# Nanobody substitutions against a helix-turn-helix domain-containing protein

Target, a helix-turn-helix domain-containing protein (possibly a single domain of it): MSKEGAAGVSKTRTSFYRRLYLAHLIATGTDTVVAIMAATGMPRRTAQDTLSALAELDLLCEFEQTPGARHQQGHYRISDWGPINPAWVAAHIDQIRQTLGYP

Starting nanobody (VHH): QVQLQESGGGLVQAGGSLRLSCAASGTTGIIPRMGWYRQAPGKEREFVAAIGYRGSTDYADSVKGRFTISRDNAKNTVYLQMNSLKPEDTAVYYCAVEALDPVTYLTYDYWGQGTQVTVSS

Co-folded model of the target and the binder:
Amino acid sequence: MSKEGAAGVSKTRTSFYRRLYLAHLIATGTDTVVAIMAATGMPRRTAQDTLSALAELDLLCEFEQTPGARHQQGHYRISDWGPINPAWVAAHIDQIRQTLGYP
Amino acid sequence: QVQLQESGGGLVQAGGSLRLSCAASGTTGIIPRMGWYRQAPGKEREFVAAIGYRGSTDYADSVKGRFTISRDNAKNTVYLQMNSLKPEDTAVYYCAVEALDPVTYLTYDYWGQGTQVTVSS
């Protein structure tokens, strides 16, 4: 018999919080894979997978290529938050970070 | 609305240095990204350098190693240190920012009026 009150942080909550955290980082200027890795300590694959997964929330995150620069130079921008309330995310960002175990 | 004020342009001999500044005002929010573009007479505007809020930098190949971008977040000011200047660097330099709308949490682009840099041979 499962006890609701004894549950730890679920994989669903952790996955959802990671996506919220990355969207907030991007919106506030941590907007490249390298910058995200440096800020969170997450591996490159995790950062790339989480970026790809933002679309599953109807959160539109677009890569803006640097004009005239070398291939693949650019940064990410949030173009539509969809159903996500960014003010709520910003207000709870320390709780989200701590739940994820990020610095 | 965001306003950008560039300074530091001028005339300099080849091999010399200049430091451009651009102060952003009219917002109390974070400016996630600040940068510089340039346009020489008869040419299209081209990217020079950009810097993110947490210090990540990006440079055009033509300036890498010679130009250094930095920012002061407390002053909402971006700087471009231009060393080893060449006549090919002669252009109007434009400050550009992506400023965060505190209601929508989306960014919008703003441009300065430009400052002239002339490098004589």

Residues are numbered sequentially along each chain, without an antibody numbering scheme. The site on the target combined a strand surface (E64, H75 and R77 to D80), a stretch running from helix into loop (A27 to D31), and a nonpolar patch (W81, P86, A87 and A90). The binder's CDR3 lay over the strands and the patch, CDR1 and CDR2 met the helix-to-loop stretch, and the framework reached target T66 and R70.

All structures and outcomes here were computed from models of the interface, and none was measured. Each mutant was built on the running best and compared with it.

## CDR3 along the target's strands

L106→T lowered predicted affinity sharply. This CDR3 leucine had rested against target I78, S79 and W81, and with threonine the model could not place the binder reliably. A shorter, more polar side chain probably covered that partly hydrophobic surface less well. The starting design remained the running best.

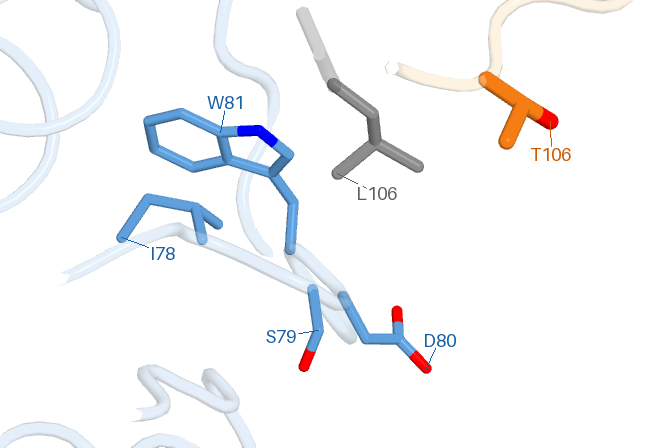
L106→T overlaid on the earlier pose near target I78, S79 and W81, with the old side chain in gray, the new one in orange and target residues in blue. Dashes in these pictures mark polar contacts in a single prediction; the description keeps to bonds found in a majority of the models.

E98→R made binding far less likely, by the model, and was dropped. Binder E98, in CDR3, had formed a salt bridge with target R77 and a hydrogen bond to H75, while sitting near the like-charged E64. Reversing the charge could trade one attraction and repulsion for another, but no dependable pose emerged to show whether it did.

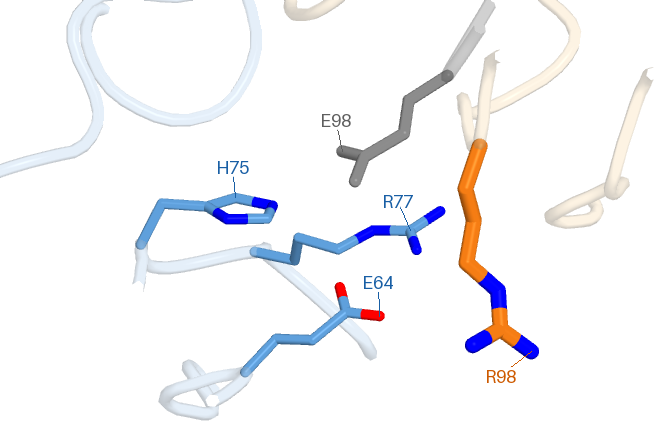
E98→R overlaid on the earlier pose beside target E64, H75 and R77.

## Binder position 105 and the patch around target W81

P32→K/Y105→D/D109→N was expected to hurt badly. In the binder, P32 of CDR1 had touched target T28, and D109 of CDR3 had paired with target R77. Binder Y105 had lain against target W81, P86, A87 and A90, with a backbone hydrogen bond to W81. Putting a charge on that nonpolar patch and removing a salt bridge were both plausible costs, though the complex was too uncertain to separate them.

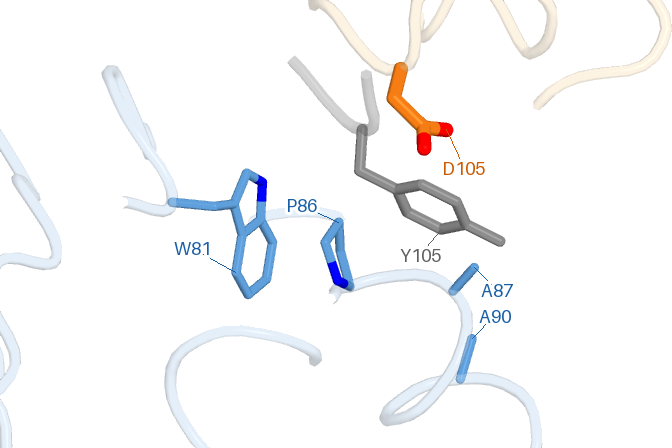
Y105→D overlaid on the earlier pose at target W81, P86, A87 and A90.

With R54→E/Y105→L/T107→W, predicted affinity again fell steeply, and the binder found no settled position. Its R54, in CDR2, had contacted target T30, and its T107 had hydrogen-bonded to target R77 through both backbone and side chain. Tryptophan lacks threonine's hydroxyl and is much bulkier, while leucine kept position 105 hydrophobic but gave up the ring. Any of these substitutions could have contributed.

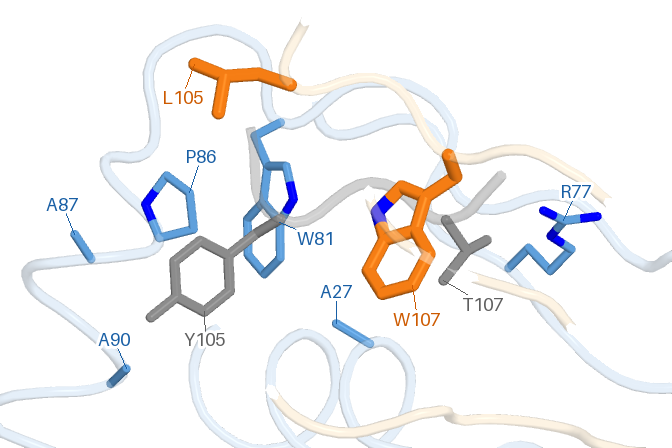
Y105→L/T107→W overlaid on the earlier pose near target A27, R77, W81 and P86.

Y53→E/Y59→E/Y105→I was much less likely to bind, by the model. In CDR2, Y53 had leaned on target G29, whereas Y59 only grazed target Q73. The mutant, whose docking was uncertain, replaced both rings with negative charges. Isoleucine may also have covered the target's W81 patch less fully than tyrosine, but its effect was not isolated.

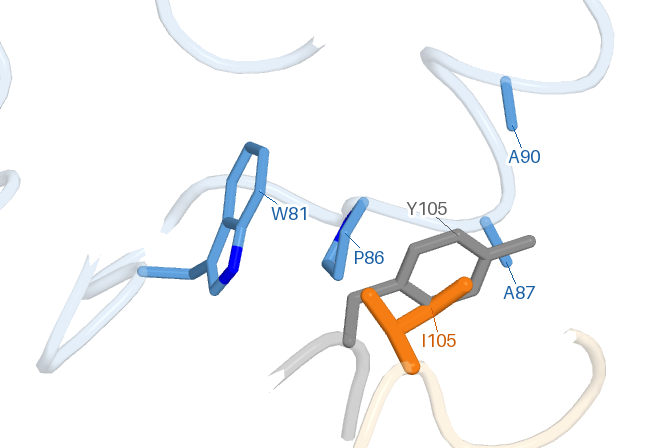
Y105→I beside target W81, P86, A87 and A90.

A large decrease in predicted affinity also followed I30→S/E98→H/Y105→W. Serine removed the hydrophobic side chain that CDR1 had set against target T28, and histidine removed the negative charge facing target R77. Tryptophan kept position 105 aromatic, but with no trustworthy pose and other substitutions alongside, its own fit remained unknown. None of these mutants was carried forward.

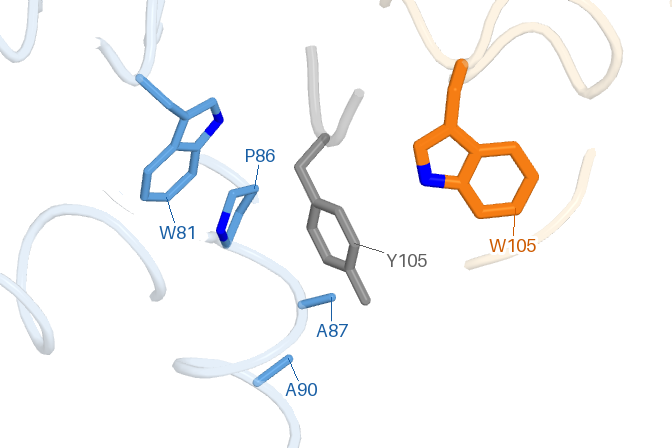
Y105→W overlaid on the earlier pose at target W81, P86, A87 and A90.

## Binder position 106 and the CDR1 contacts

L106→A was expected to weaken binding greatly and was set aside. Alanine adds no polar group, yet like threonine it left the complex poorly defined. This suggested that leucine's nonpolar reach toward target I78, S79 and W81 was what mattered.

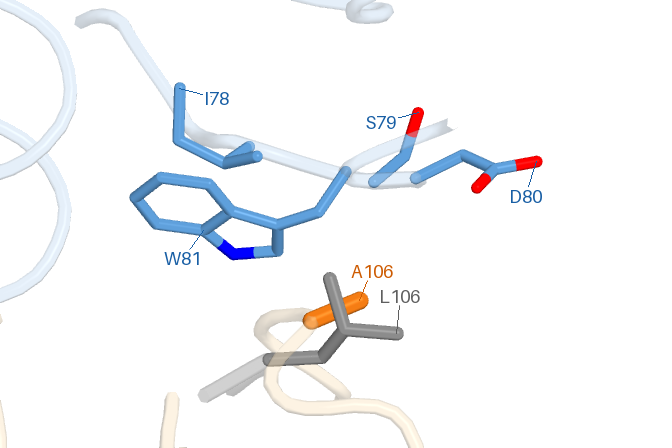
L106→A beside target I78, S79, D80 and W81.

I30→V/G52→N/L106→I decreased predicted affinity, though less severely than the preceding mutants. Valine shortened the side chain facing target T28, and asparagine added bulk where a CDR2 glycine had brushed target G29. Isoleucine kept leucine's size and hydrophobicity at position 106, which may explain the milder loss, but it branches closer to the backbone. The pose was again unreliable, and the mutant was discarded.

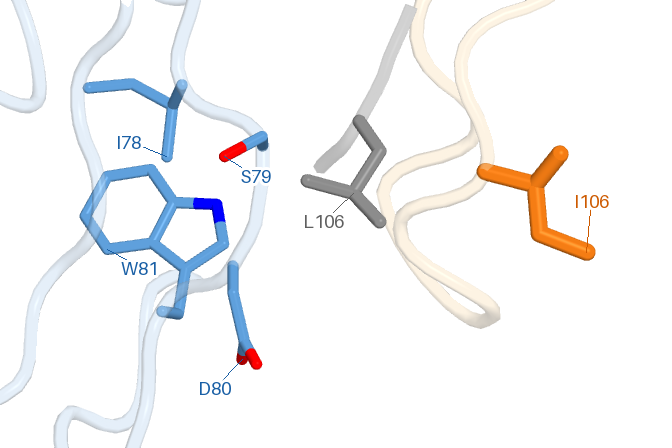
L106→I overlaid on the earlier pose near target I78, S79 and W81.

R33→Y left the binder far less likely to bind, by the model. This CDR1 arginine had made a salt bridge with target D31 and had both hydrogen-bonded to and rested on target H75. Tyrosine cannot supply the positive charge, a likely reason that no convincing complex formed. The starting design was still the running best.

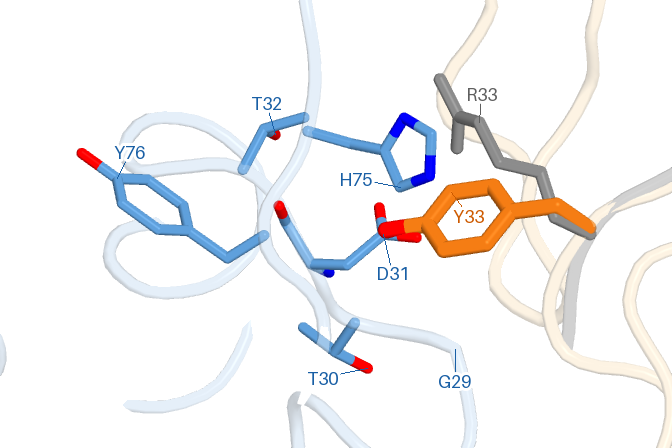
R33→Y overlaid on the earlier pose near target T30, D31 and H75.

## CDR2 and the charges around binder position 98

R54→L/Y59→R/E98→R increased predicted affinity and became the running best. Binder L54 kept the contact with target T30, and binder R59 skimmed target Q73 as the tyrosine had. Binder R98 now formed a salt bridge with target E64 and retained the hydrogen bond to H75, while lying against the like-charged R77.

E98→R alone had been strongly unfavorable, so the new salt bridge could not simply take the credit. The outcome appeared to depend on the accompanying CDR2 substitutions, whose little-changed contacts did not explain why.

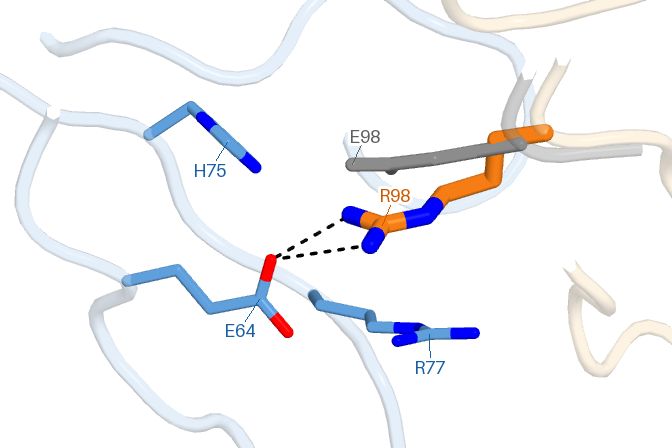
E98→R among target E64, H75 and R77.

R98→Y/L106→S cut predicted affinity heavily and was not kept. Tyrosine gave up the charge that paired with target E64, and serine removed most of the side chain lying on target S79 and W81. The model could not locate the binder with confidence. The result agreed with the earlier losses from small residues at position 106, so it said little about tyrosine at 98.

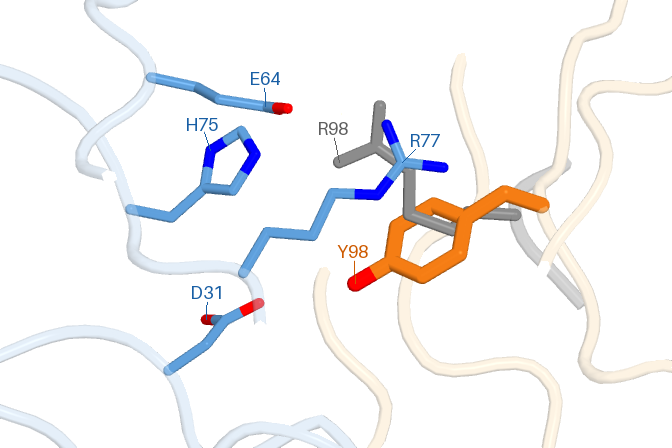
R98→Y overlaid on the earlier pose near target D31, E64, H75 and R77.

S56→V was expected to help, and this mutant took over as the running best. The CDR2 serine had made only glancing contact with target D31, whereas valine settled against A35 in a target helix. As the only substitution, it accounted for the gain, probably by adding a small hydrophobic contact at the rim of the site.

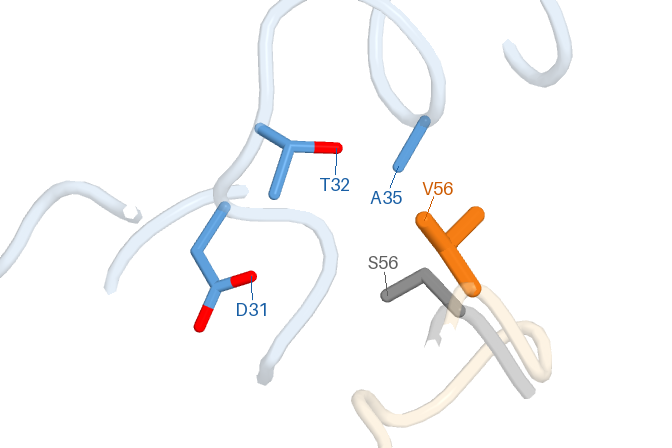
S56→V near target D31, T32 and A35.

For P32→L/R98→Q, the model made binding much less likely, and the running best stood. Binder Q98 hydrogen-bonded to target E64 and H75, but the salt bridge and the contact with R77 were gone. Binder L32 only brushed target A27, T28 and G29, where proline had sat firmly on T28.

Nearby, binder I30 lost its hold on target T28, and binder Y53 lost both its packing and a backbone hydrogen bond with target G29. Leucine may have unsettled that edge of the interface, although its share could not be separated from glutamine's.

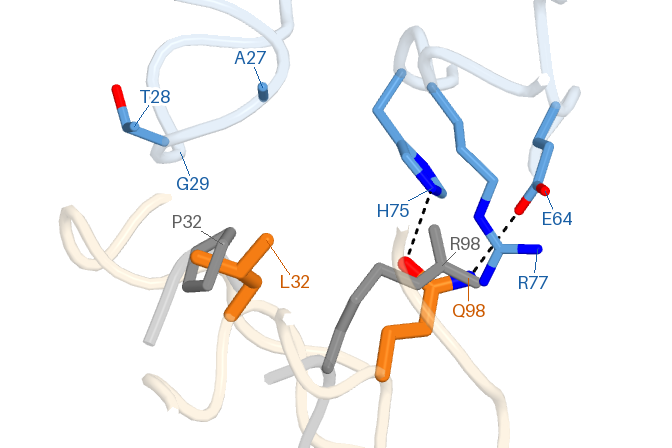
P32→L/R98→Q with target A27, T28, G29, E64, H75 and R77.

R98→G/L100→G/Y105→M brought a steep drop in predicted affinity and was rejected. The glycines stripped CDR3 of the side chains meeting target E64, H75 and R77 (position 98) and target A27 (position 100), and may have made the loop more flexible. Methionine replaced the ring on the target's W81 patch. No stable placement was found from which to apportion the loss.

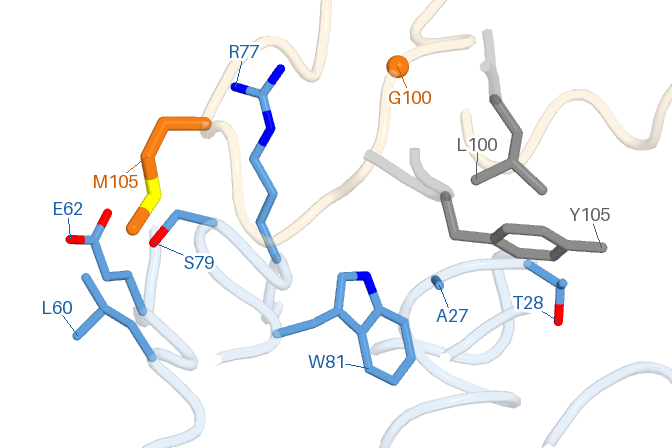
L100→G/Y105→M overlaid on the earlier pose near target A27, T28, S79 and W81.

## The binder loops around target A27 to D31

P32→E/G52→F/D58→N was expected to hurt considerably, and the running best was unchanged. Glutamate put a charge beside target T28, and phenylalanine put a large ring where glycine had lain near target G29. Binder D58 had by this stage only light contact with target T66, Q73 and G74. Crowding near the target loop was a reasonable guess, but the pose was too doubtful to confirm it.

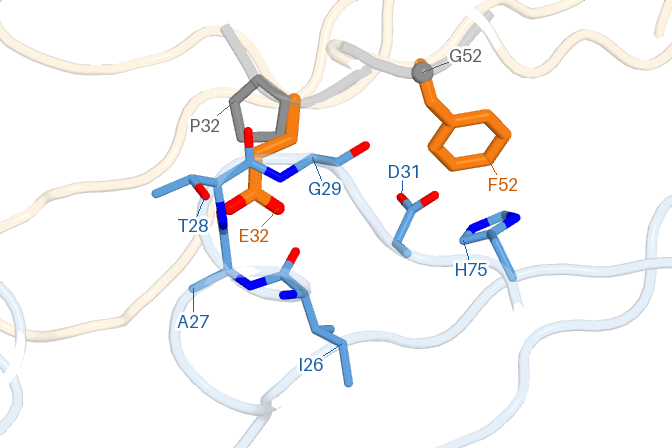
P32→E/G52→F overlaid on the earlier pose near target T28, G29 and D31.

Predicted affinity decreased greatly with I30→H/R33→V/T107→Y, which gave no credible pose and was dropped. Histidine made the binder's contact with target T28 more polar, and tyrosine displaced the compact hydroxyl that bonded to target R77. Valine removed the salt bridge with target D31, in line with the earlier loss from R33→Y.

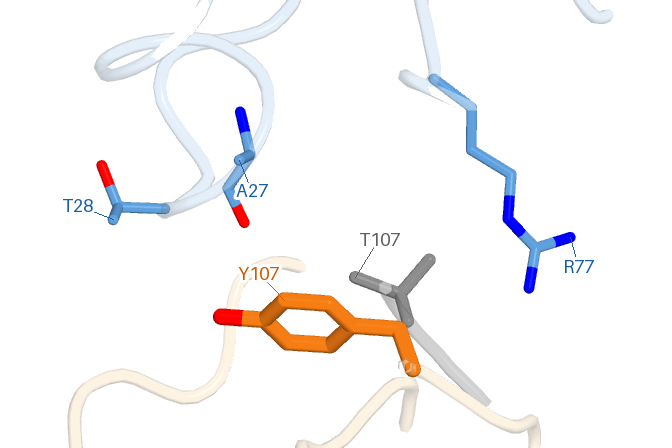
T107→Y overlaid on the earlier pose near target A27, T28 and R77.

P32→T/T57→N was more likely to bind, by the model, and became the running best. Binder T32 kept proline's contact with target T28 and extended it to G29, while CDR2 position 57 had no lasting target contact before or after. A compact side chain may have suited position 32 better than the lysine, leucine or glutamate tried earlier, though none was tested alone.

Binder Y53 lost its backbone hydrogen bond to target G29, and binder V56 lost its contact with target A35. The contacts therefore explained the gain only in part.

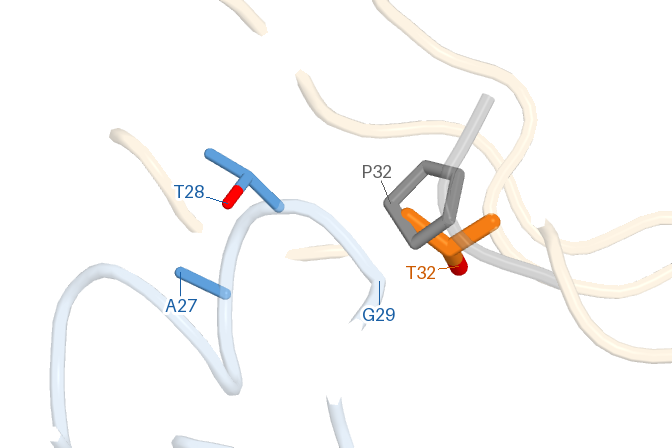
P32→T beside target A27, T28 and G29.

## What the target wants from a binder

The best design overall carried P32→T/R54→L/S56→V/T57→N/Y59→R/E98→R. Its predicted affinity was far above that of the start, and its modelled interface was moderately confident.

Final nanobody: QVQLQESGGGLVQAGGSLRLSCAASGTTGIITRMGWYRQAPGKEREFVAAIGYLGVNDRADSVKGRFTISRDNAKNTVYLQMNSLKPEDTAVYYCAVRALDPVTYLTYDYWGQGTQVTVSS

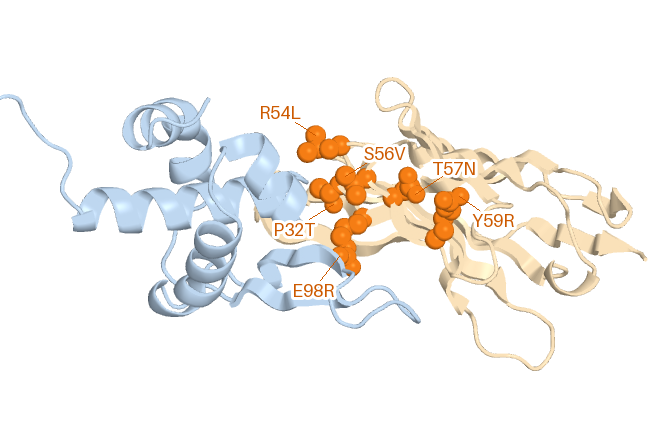
The whole final complex, with the target in pale blue, the binder in pale orange and the side chains that differ from the start as orange spheres.

The predictions most clearly favored keeping binder L106 against target I78, S79 and W81, and binder R33 paired with target D31, since single substitutions at either position were very costly. They also favored designs retaining binder Y105 on the target's W81 patch, with the hydroxyl of T107 and the negative charge of D109 facing target R77, although these positions were only changed in combination.

At binder position 98, the predictions favored arginine reaching target E64 and H75, but only in the company of binder L54 and R59. Along target A27 to T30, they favored uncharged contacts from binder I30, T32, Y53, L54 and L100, with glycine kept at 52. Valine at binder position 56 was expected to help, even though its contact did not persist.

The predictions argued against small or polar residues at binder position 106 and against losing the positive charge at 33. Less directly, they disfavored replacing the tyrosine at 105, placing long or charged side chains at 32, and adding bulk at 52 or 107.